# Mutations in a nanobody designed against the Transfer Agent protein

A phenylalanine at the end of a helix is the most distinctive residue of this site on the Transfer Agent protein from Hyphomicrobiales. A glycine-containing loop follows it, and a second helix alongside offers both hydrophobic and acidic side chains. The binder is a 124-residue nanobody (VHH). All structures and outcomes here are computed, and none has been checked by experiment.

Target sequence: MANRLRGEVEAVLDGERRTLCLTLGALAELETALKADDLGALARRFGEGRLKAREAIAVIGAGLRGAGQAVGDDEVAAMRIDGGAAGFVRLVGQLLEATFEGGEA

Starting nanobody: QVQLQESGGGLVQAGDSLRLSCAASGRSISDYTMGWFRQAPGKEREFVAGINRSGDSTHYADFVKGRFTISRDNVKNTVYLQMNSLKPEDTAVYYCAASGYRLLTAYEASYDYWGQGTQVTVSS

A model of the two together, with the target as the first chain:
Amino acid sequence: MANRLRGEVEAVLDGERRTLCLTLGALAELETALKADDLGALARRFGEGRLKAREAIAVIGAGLRGAGQAVGDDEVAAMRIDGGAAGFVRLVGQLLEATFEGGEA
Amino acid sequence: QVQLQESGGGLVQAGDSLRLSCAASGRSISDYTMGWFRQAPGKEREFVAGINRSGDSTHYADFVKGRFTISRDNVKNTVYLQMNSLKPEDTAVYYCAASGYRLLTAYEASYDYWGQGTQVTVSS
């Protein structure tokens, strides 16, 4: 399913296994949606523990769309994951690591 | 399956220094991002300091203000928190934590393995 060499991350959302990937297009979408200067700033905010819920939703939504799923951020906001808010934080961390650590997993 | 055990806590006076140790077993800490968290009575647990796998990147909570230093010794499989200029506000149970993620983070949810905690009490 997920190929970590291509920056893909797998998660179970609403009981279904899904692949997420922050492709170049997904990254461009995120920069626009979050009005962020660059995605390095997003990774730093995550490292500082300051990521907002809307930012997490946008990252996850962009990741799902990057992996080919036609889902909107409002739909993502309604999804469930094991661990609730903590599970979403872990998923965002996995996506950022796969994207910014150069796929050196 | 890394197990973590903190030590070095105790009762000290304001202005004193204290060094906490976190001994790891079961796995080498070289595979983990490591962090220190603390929890005062009636408060949520909060990030104190973190250090990446190689030890070349660290992050500190704003309240640390240069008073604490995190370090790691992969030969001894141990992580340290040097705490200087202690204040009564630093009174808490201090926890060592390990994360399989290489990305250093203050988010508690990113840490998979936790020690039992060691009490630090700073009297005025």

Numbering is sequential along each chain and follows no antibody scheme. That phenylalanine is target F46, and the nanobody approaches it mainly through CDR3, where all mutations lie unless noted. Each variant is made from and compared with the reference, the best design so far, which is initially the starting nanobody.

## 1. T105->L

Binder T105 rests on target F46 and hydrogen-bonds to its backbone. With leucine, predicted affinity decreases. No reliable pose emerges, possibly because leucine lacks the hydroxyl for that bond.

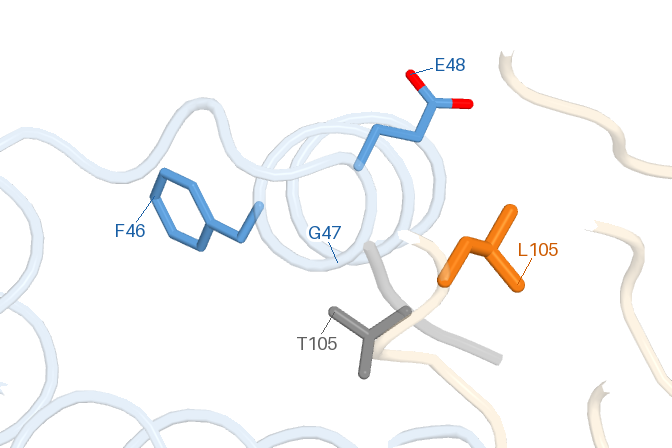
T105->L beside target F46, G47 and E48, with the old side chain in gray, the new one in orange and target residues in blue. Each close-up shows one of several predicted models, with close polar atoms joined by dashes; only those that persist from model to model count as bonds in the text.

## 2. L104->I

Binder L104 only grazes target G47. Predicted affinity decreases, and the complex cannot be modelled with confidence. So marginal a contact does not explain the loss; leucine may instead help shape CDR3.

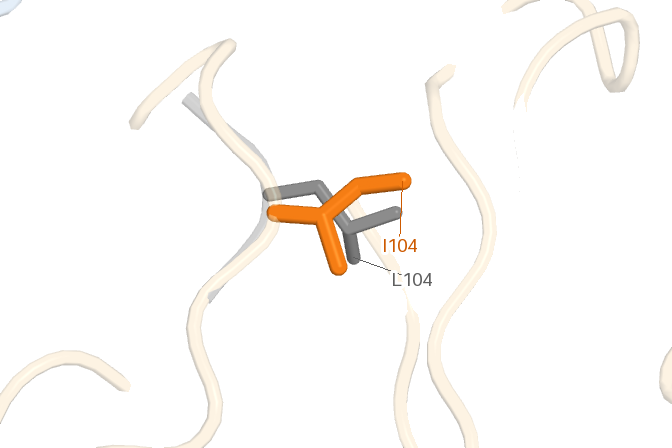
L104->I, with no target residue near enough to be drawn.

## 3. L104->V/T105->W

This variant replaces both the leucine that brushes target G47 and the threonine bonded to target F46. The pair decreases predicted affinity. The pose is uncertain, and although tryptophan adds bulk and removes the hydroxyl, neither mutation can be blamed separately.

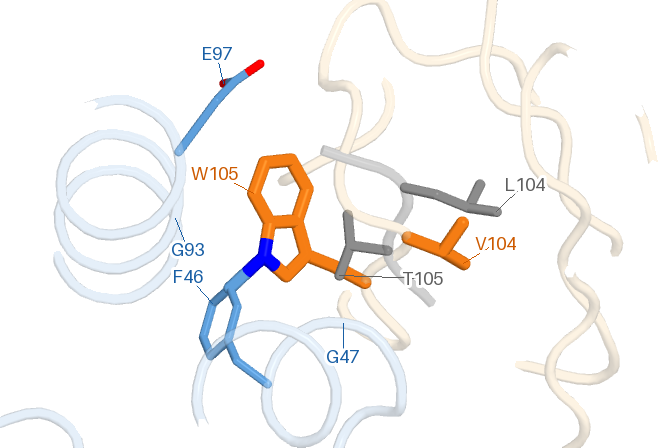
L104->V/T105->W with target F46, G47, G93 and E97.

## 4. Y107->M

Binder Y107 lies against target F46, G49, L51 and V89 and hydrogen-bonds to the L51 backbone. Methionine brings a decrease in predicted affinity. No convincing pose remains, suggesting that a flexible chain cannot replace a flat ring on this hydrophobic patch.

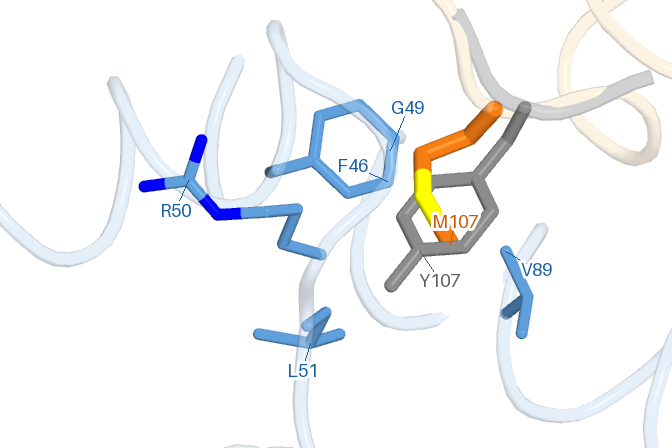
Y107->M with target F46, G49, R50, L51 and V89.

## 5. A109->Y

The methyl group of binder A109 sits against target A86. Predicted affinity decreases with tyrosine. The nanobody has no dependable placement, perhaps because the ring is too large for this close approach to the helix.

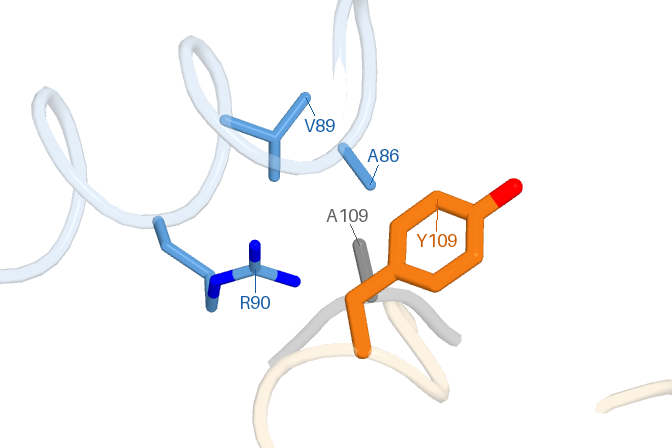
A109->Y with target A86, V89 and R90.

## 6. L103->H

Binder L103 makes hydrophobic contact with target F46 and L96. The mutation decreases predicted affinity. The model yields no trustworthy pose, and a polar imidazole is probably a poor partner for these nonpolar side chains.

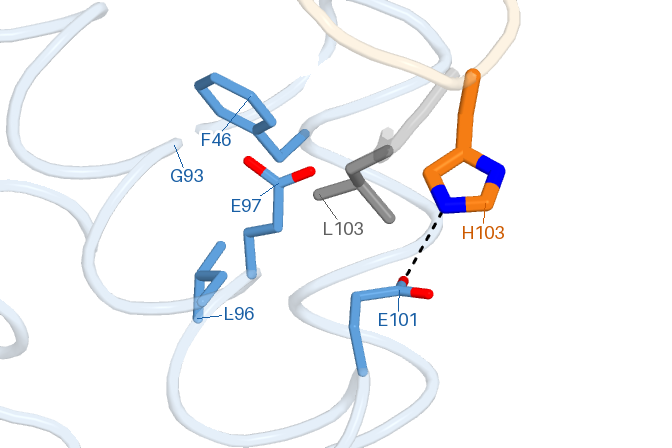
L103->H with target F46, G93, L96, E97 and E101.

## 7. Y107->R/A109->L

Binder Y107 covers the target patch around F46 and L51, while binder A109 meets target A86. Changed together, they give a decrease in predicted affinity. The pose is unresolved; charge on a hydrophobic patch, crowding at the helix, or both could be responsible.

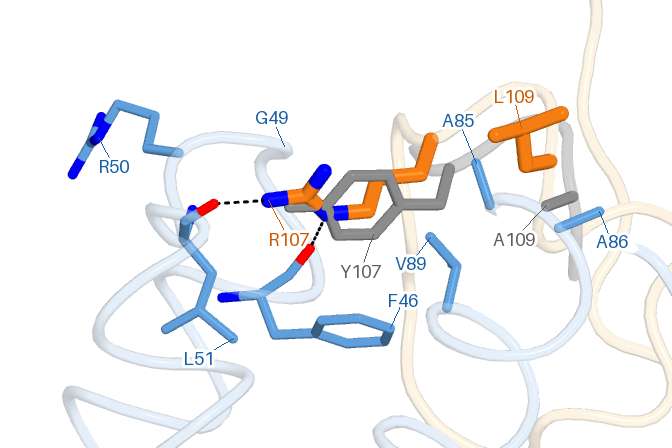
Y107->R/A109->L with target F46, G49, R50, L51, A85, A86 and V89.

## 8. Y101->W

Binder Y101 hydrogen-bonds to the backbone of target R90 and leans on target Q94. Predicted affinity is essentially unchanged, so the starting design remains the reference. Tryptophan contacts target F46, R90 and G93, and binder L103 reaches target G102. The new packing may simply offset the lost hydrogen bond.

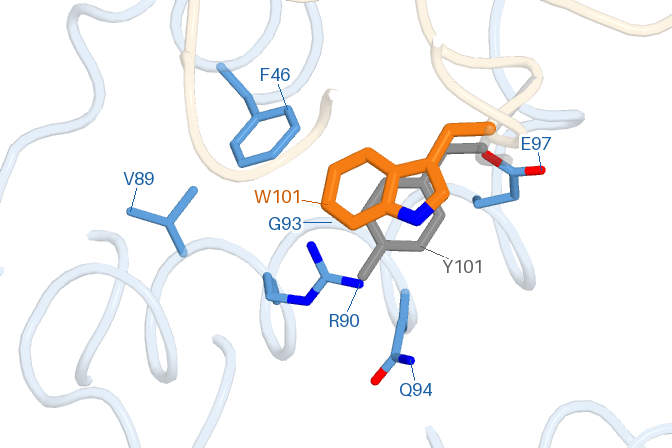
Y101->W with target F46, V89, R90, G93, Q94 and E97.

## 9. R102->G

Binder R102 packs against target E97 and E101, engaging E97 through both a salt bridge and a backbone hydrogen bond. Predicted affinity increases, and this variant becomes the reference.

Glycine keeps the backbone bond, while binder R53 in CDR2 takes over the salt bridge to E97. Binder H59 now touches target G47, and binder L103 forms a main-chain hydrogen bond with target G93. The gain may come from the loops resettling, and need not mean that arginine is unsuited here.

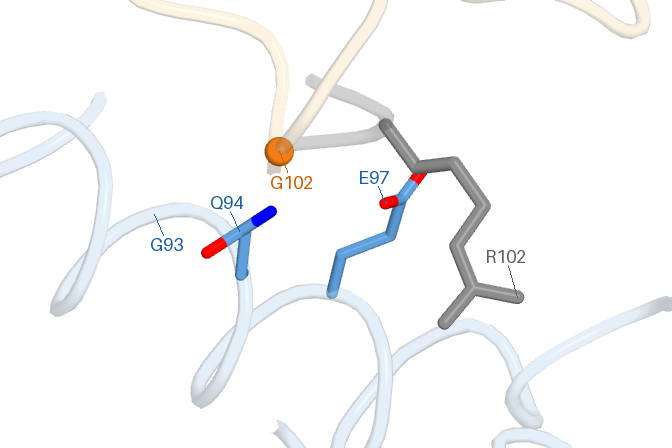
R102->G with target G93, Q94 and E97, the old binder overlaid on the new pose.

## 10. L103->I

In the reference, binder L103 touches target F46, L96, E97 and E101 and shares a main-chain bond with target G93. Its isomer decreases predicted affinity. Isoleucine retains all these contacts, though binder H59 loses target G47. The contacts offer little explanation, but leucine's shape may fit better.

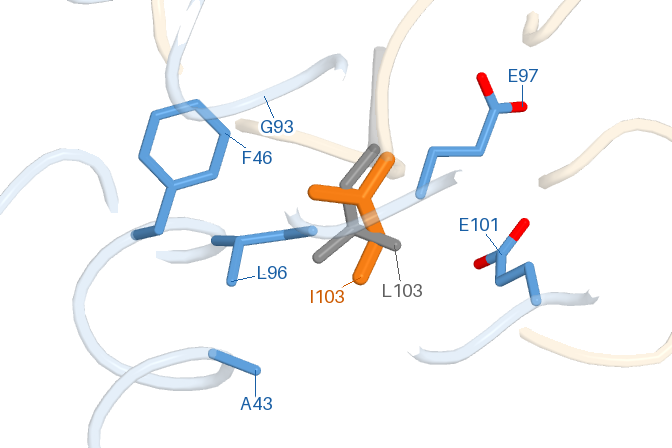
L103->I with target A43, F46, G93, L96, E97 and E101.

## 11. Y107->H

Binder Y107 still spans target F46, G49, L51 and V89, with its hydrogen bond to the L51 backbone. Predicted affinity decreases sharply. No credible pose is found, which suggests that a smaller, more polar ring covers this patch inadequately.

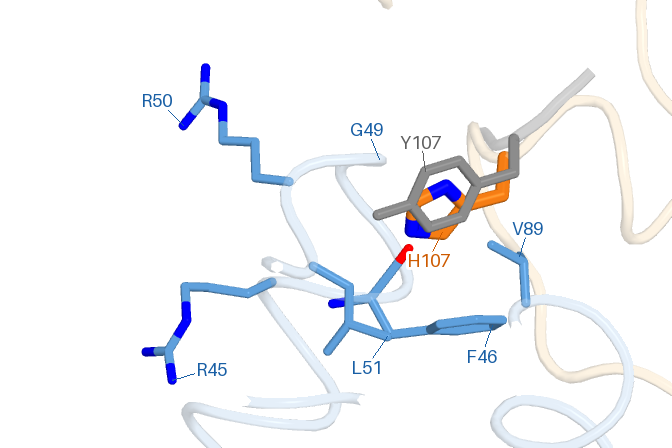
Y107->H with target R45, F46, G49, R50, L51 and V89.

## 12. L104->F

Binder L104 makes only glancing contact with target F46 and G47. Phenylalanine causes a large decrease in predicted affinity, leaving no reliable pose. Target contacts again fail to account for the result, and the loop itself may depend on leucine's shape.

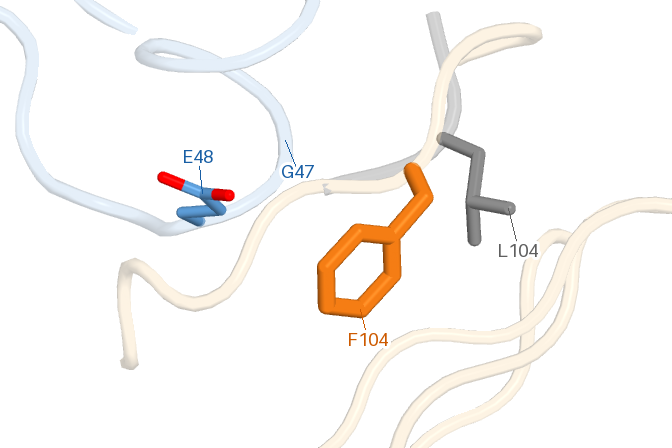
L104->F with target G47 and E48.

## 13. R53->Y

Binder R53, in CDR2, forms a salt bridge with target E97. With tyrosine, predicted affinity decreases steeply. The binding mode becomes uncertain, plausibly because a neutral ring cannot supply the positive charge that complements this acidic surface.

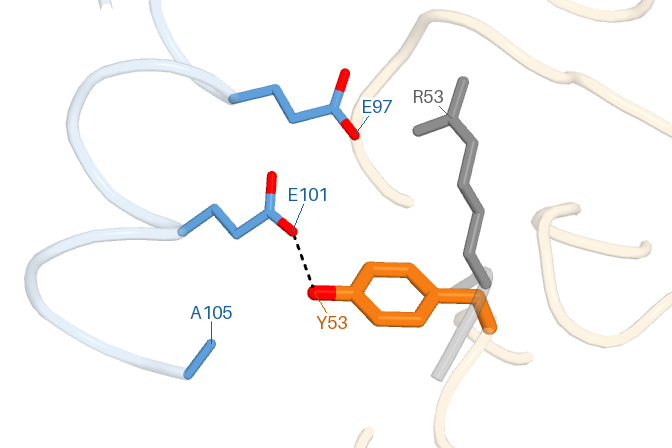
R53->Y with target E97, E101 and A105.

## 14. Y107->F

This mutation removes the hydroxyl from binder Y107, which hydrogen-bonds to the target L51 backbone and packs on F46, G49, L51 and V89. Predicted affinity increases, making this the new reference.

Phenylalanine gives up the hydrogen bond, keeps the packing and adds target R50; binder Y101 also meets target R4. Given the methionine and histidine results, the patch appears to want a large hydrophobic ring, for which the hydroxyl is dispensable.

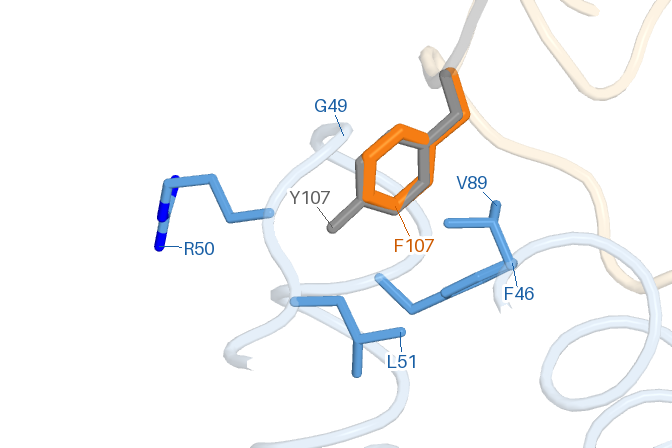
Y107->F with target F46, G49, R50, L51 and V89.

## 15. G102->R/S110->V

Binder G102 holds target E97 through its backbone alone, and binder S110 skims target V89 and R90. Together the mutations increase predicted affinity, and both are carried forward.

The restored arginine keeps the backbone bond and packs against target E97 and E101, while valine has no steady target contact. Binder Y101 leaves target R4 for G93, Q94 and a hydrogen bond to the R90 backbone. The salt bridge from binder R53 and the bond from binder L103 to target G93 disappear. The improvement may reflect a better-seated CDR3, but cannot be assigned to either mutation alone.

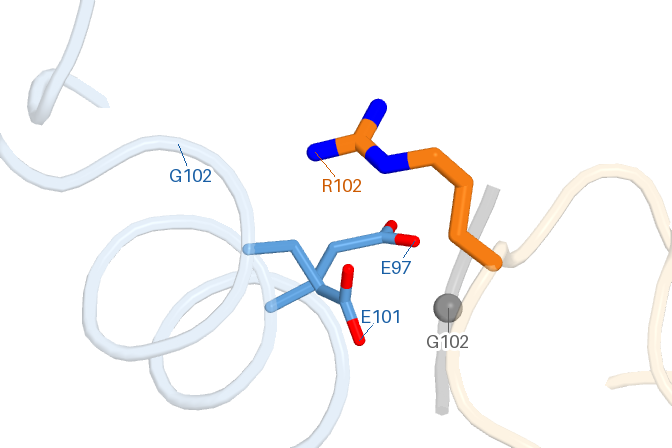
G102->R with target E97, E101 and G102, the old binder overlaid on the new pose.

## 16. Y101->N

Binder Y101 lies along target R90, G93 and Q94, bonded to the R90 backbone. Asparagine increases predicted affinity, and the variant becomes the reference.

N101 hydrogen-bonds to the backbone of target G93 and touches target E97. Binder R53 gains a salt bridge with target E104, and binder R102 bonds to the backbone of target E101 and G102. Binder H59 and T105 lose contact with target E48 and G47, respectively. A compact polar side chain probably lets both arginines settle against the acidic end of the helix.

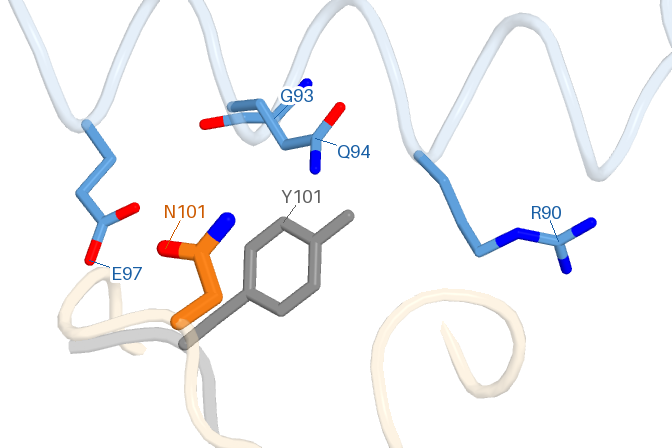
Y101->N with target R90, G93, Q94 and E97.

## 17. R102->K

Binder R102 now forms salt bridges with target E97 and E104 and hydrogen-bonds to the backbone of target E101 and G102. Lysine decreases predicted affinity greatly. Only packing and the backbone bond with E97 survive, and binder R53 loses target E104. Charge alone seems insufficient: in this pose, the network likely needs arginine's broad guanidinium group.

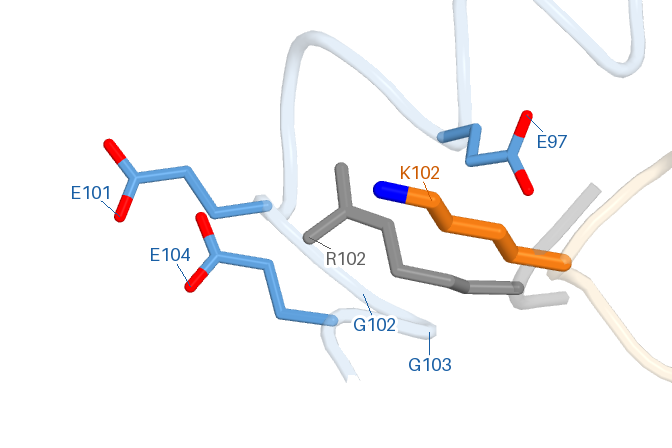
R102->K with target E97, E101, G102, G103 and E104.

## 18. N101->V

Binder N101 bonds to the target G93 backbone and rests against target E97. Predicted affinity decreases by a wide margin. Valine merely packs on G93, and although binder T105 regains target G47, binder R53 loses target E104 and binder R102 loses target E101. Small size is apparently not enough without the amide's hydrogen bond.

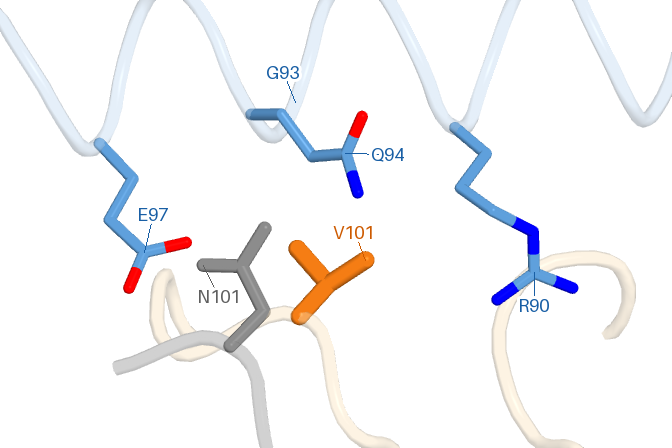
N101->V with target R90, G93, Q94 and E97.

## 19. N101->H/F107->V

Binder N101 contacts target G93 and E97, and binder F107 covers target F46, G49, R50, L51 and V89. A large decrease in predicted affinity follows, with no dependable pose. Losing the amide or the phenyl ring could each contribute, and this variant does not separate them.

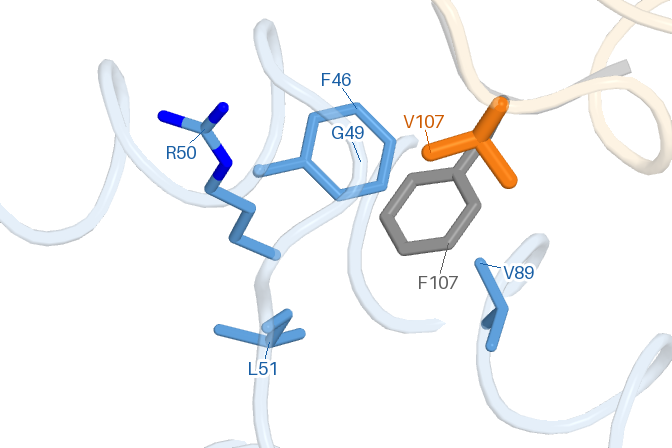
F107->V with target F46, G49, R50, L51 and V89.

## The best design

Variant 16 is best overall, with a confidently modelled interface and a large increase in predicted affinity over the start. Its net mutations are Y101->N/Y107->F/S110->V, position 102 having returned to arginine. In this model, binder V110 packs against target F46.

Final nanobody: QVQLQESGGGLVQAGDSLRLSCAASGRSISDYTMGWFRQAPGKEREFVAGINRSGDSTHYADFVKGRFTISRDNVKNTVYLQMNSLKPEDTAVYYCAASGNRLLTAFEAVYDYWGQGTQVTVSS

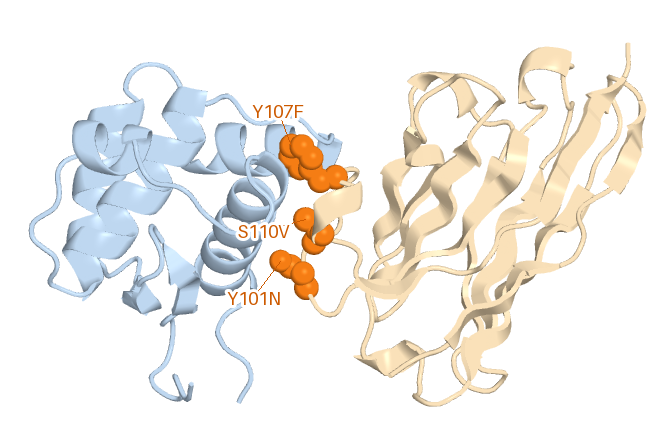
The final complex, with the target in pale blue, the binder in pale orange and side chains that differ from the start as orange spheres.

## What the target wants

Around target F46, L51 and V89, the predictions favor a large hydrophobic ring at binder position 107, with phenylalanine ahead of tyrosine. They also favor leucine at 103 against target L96, threonine at 105 for the F46 backbone, and alanine at 109 beside target A86. Leucine at 104 is preferred despite its scant contact.

At the acidic surface of target E97, E101 and E104, they favor arginines at binder positions 53 and 102, supported by asparagine at 101 bonding to target G93. Valine at 110 accompanies these, though its own contribution is not isolated.

The predictions argue against methionine or histidine at binder position 107, extra bulk at 105 or 109, histidine at 103, tyrosine at 53 and valine at 101. Even conservative swaps, such as isoleucine at 103 or 104 and lysine at 102, decrease predicted affinity.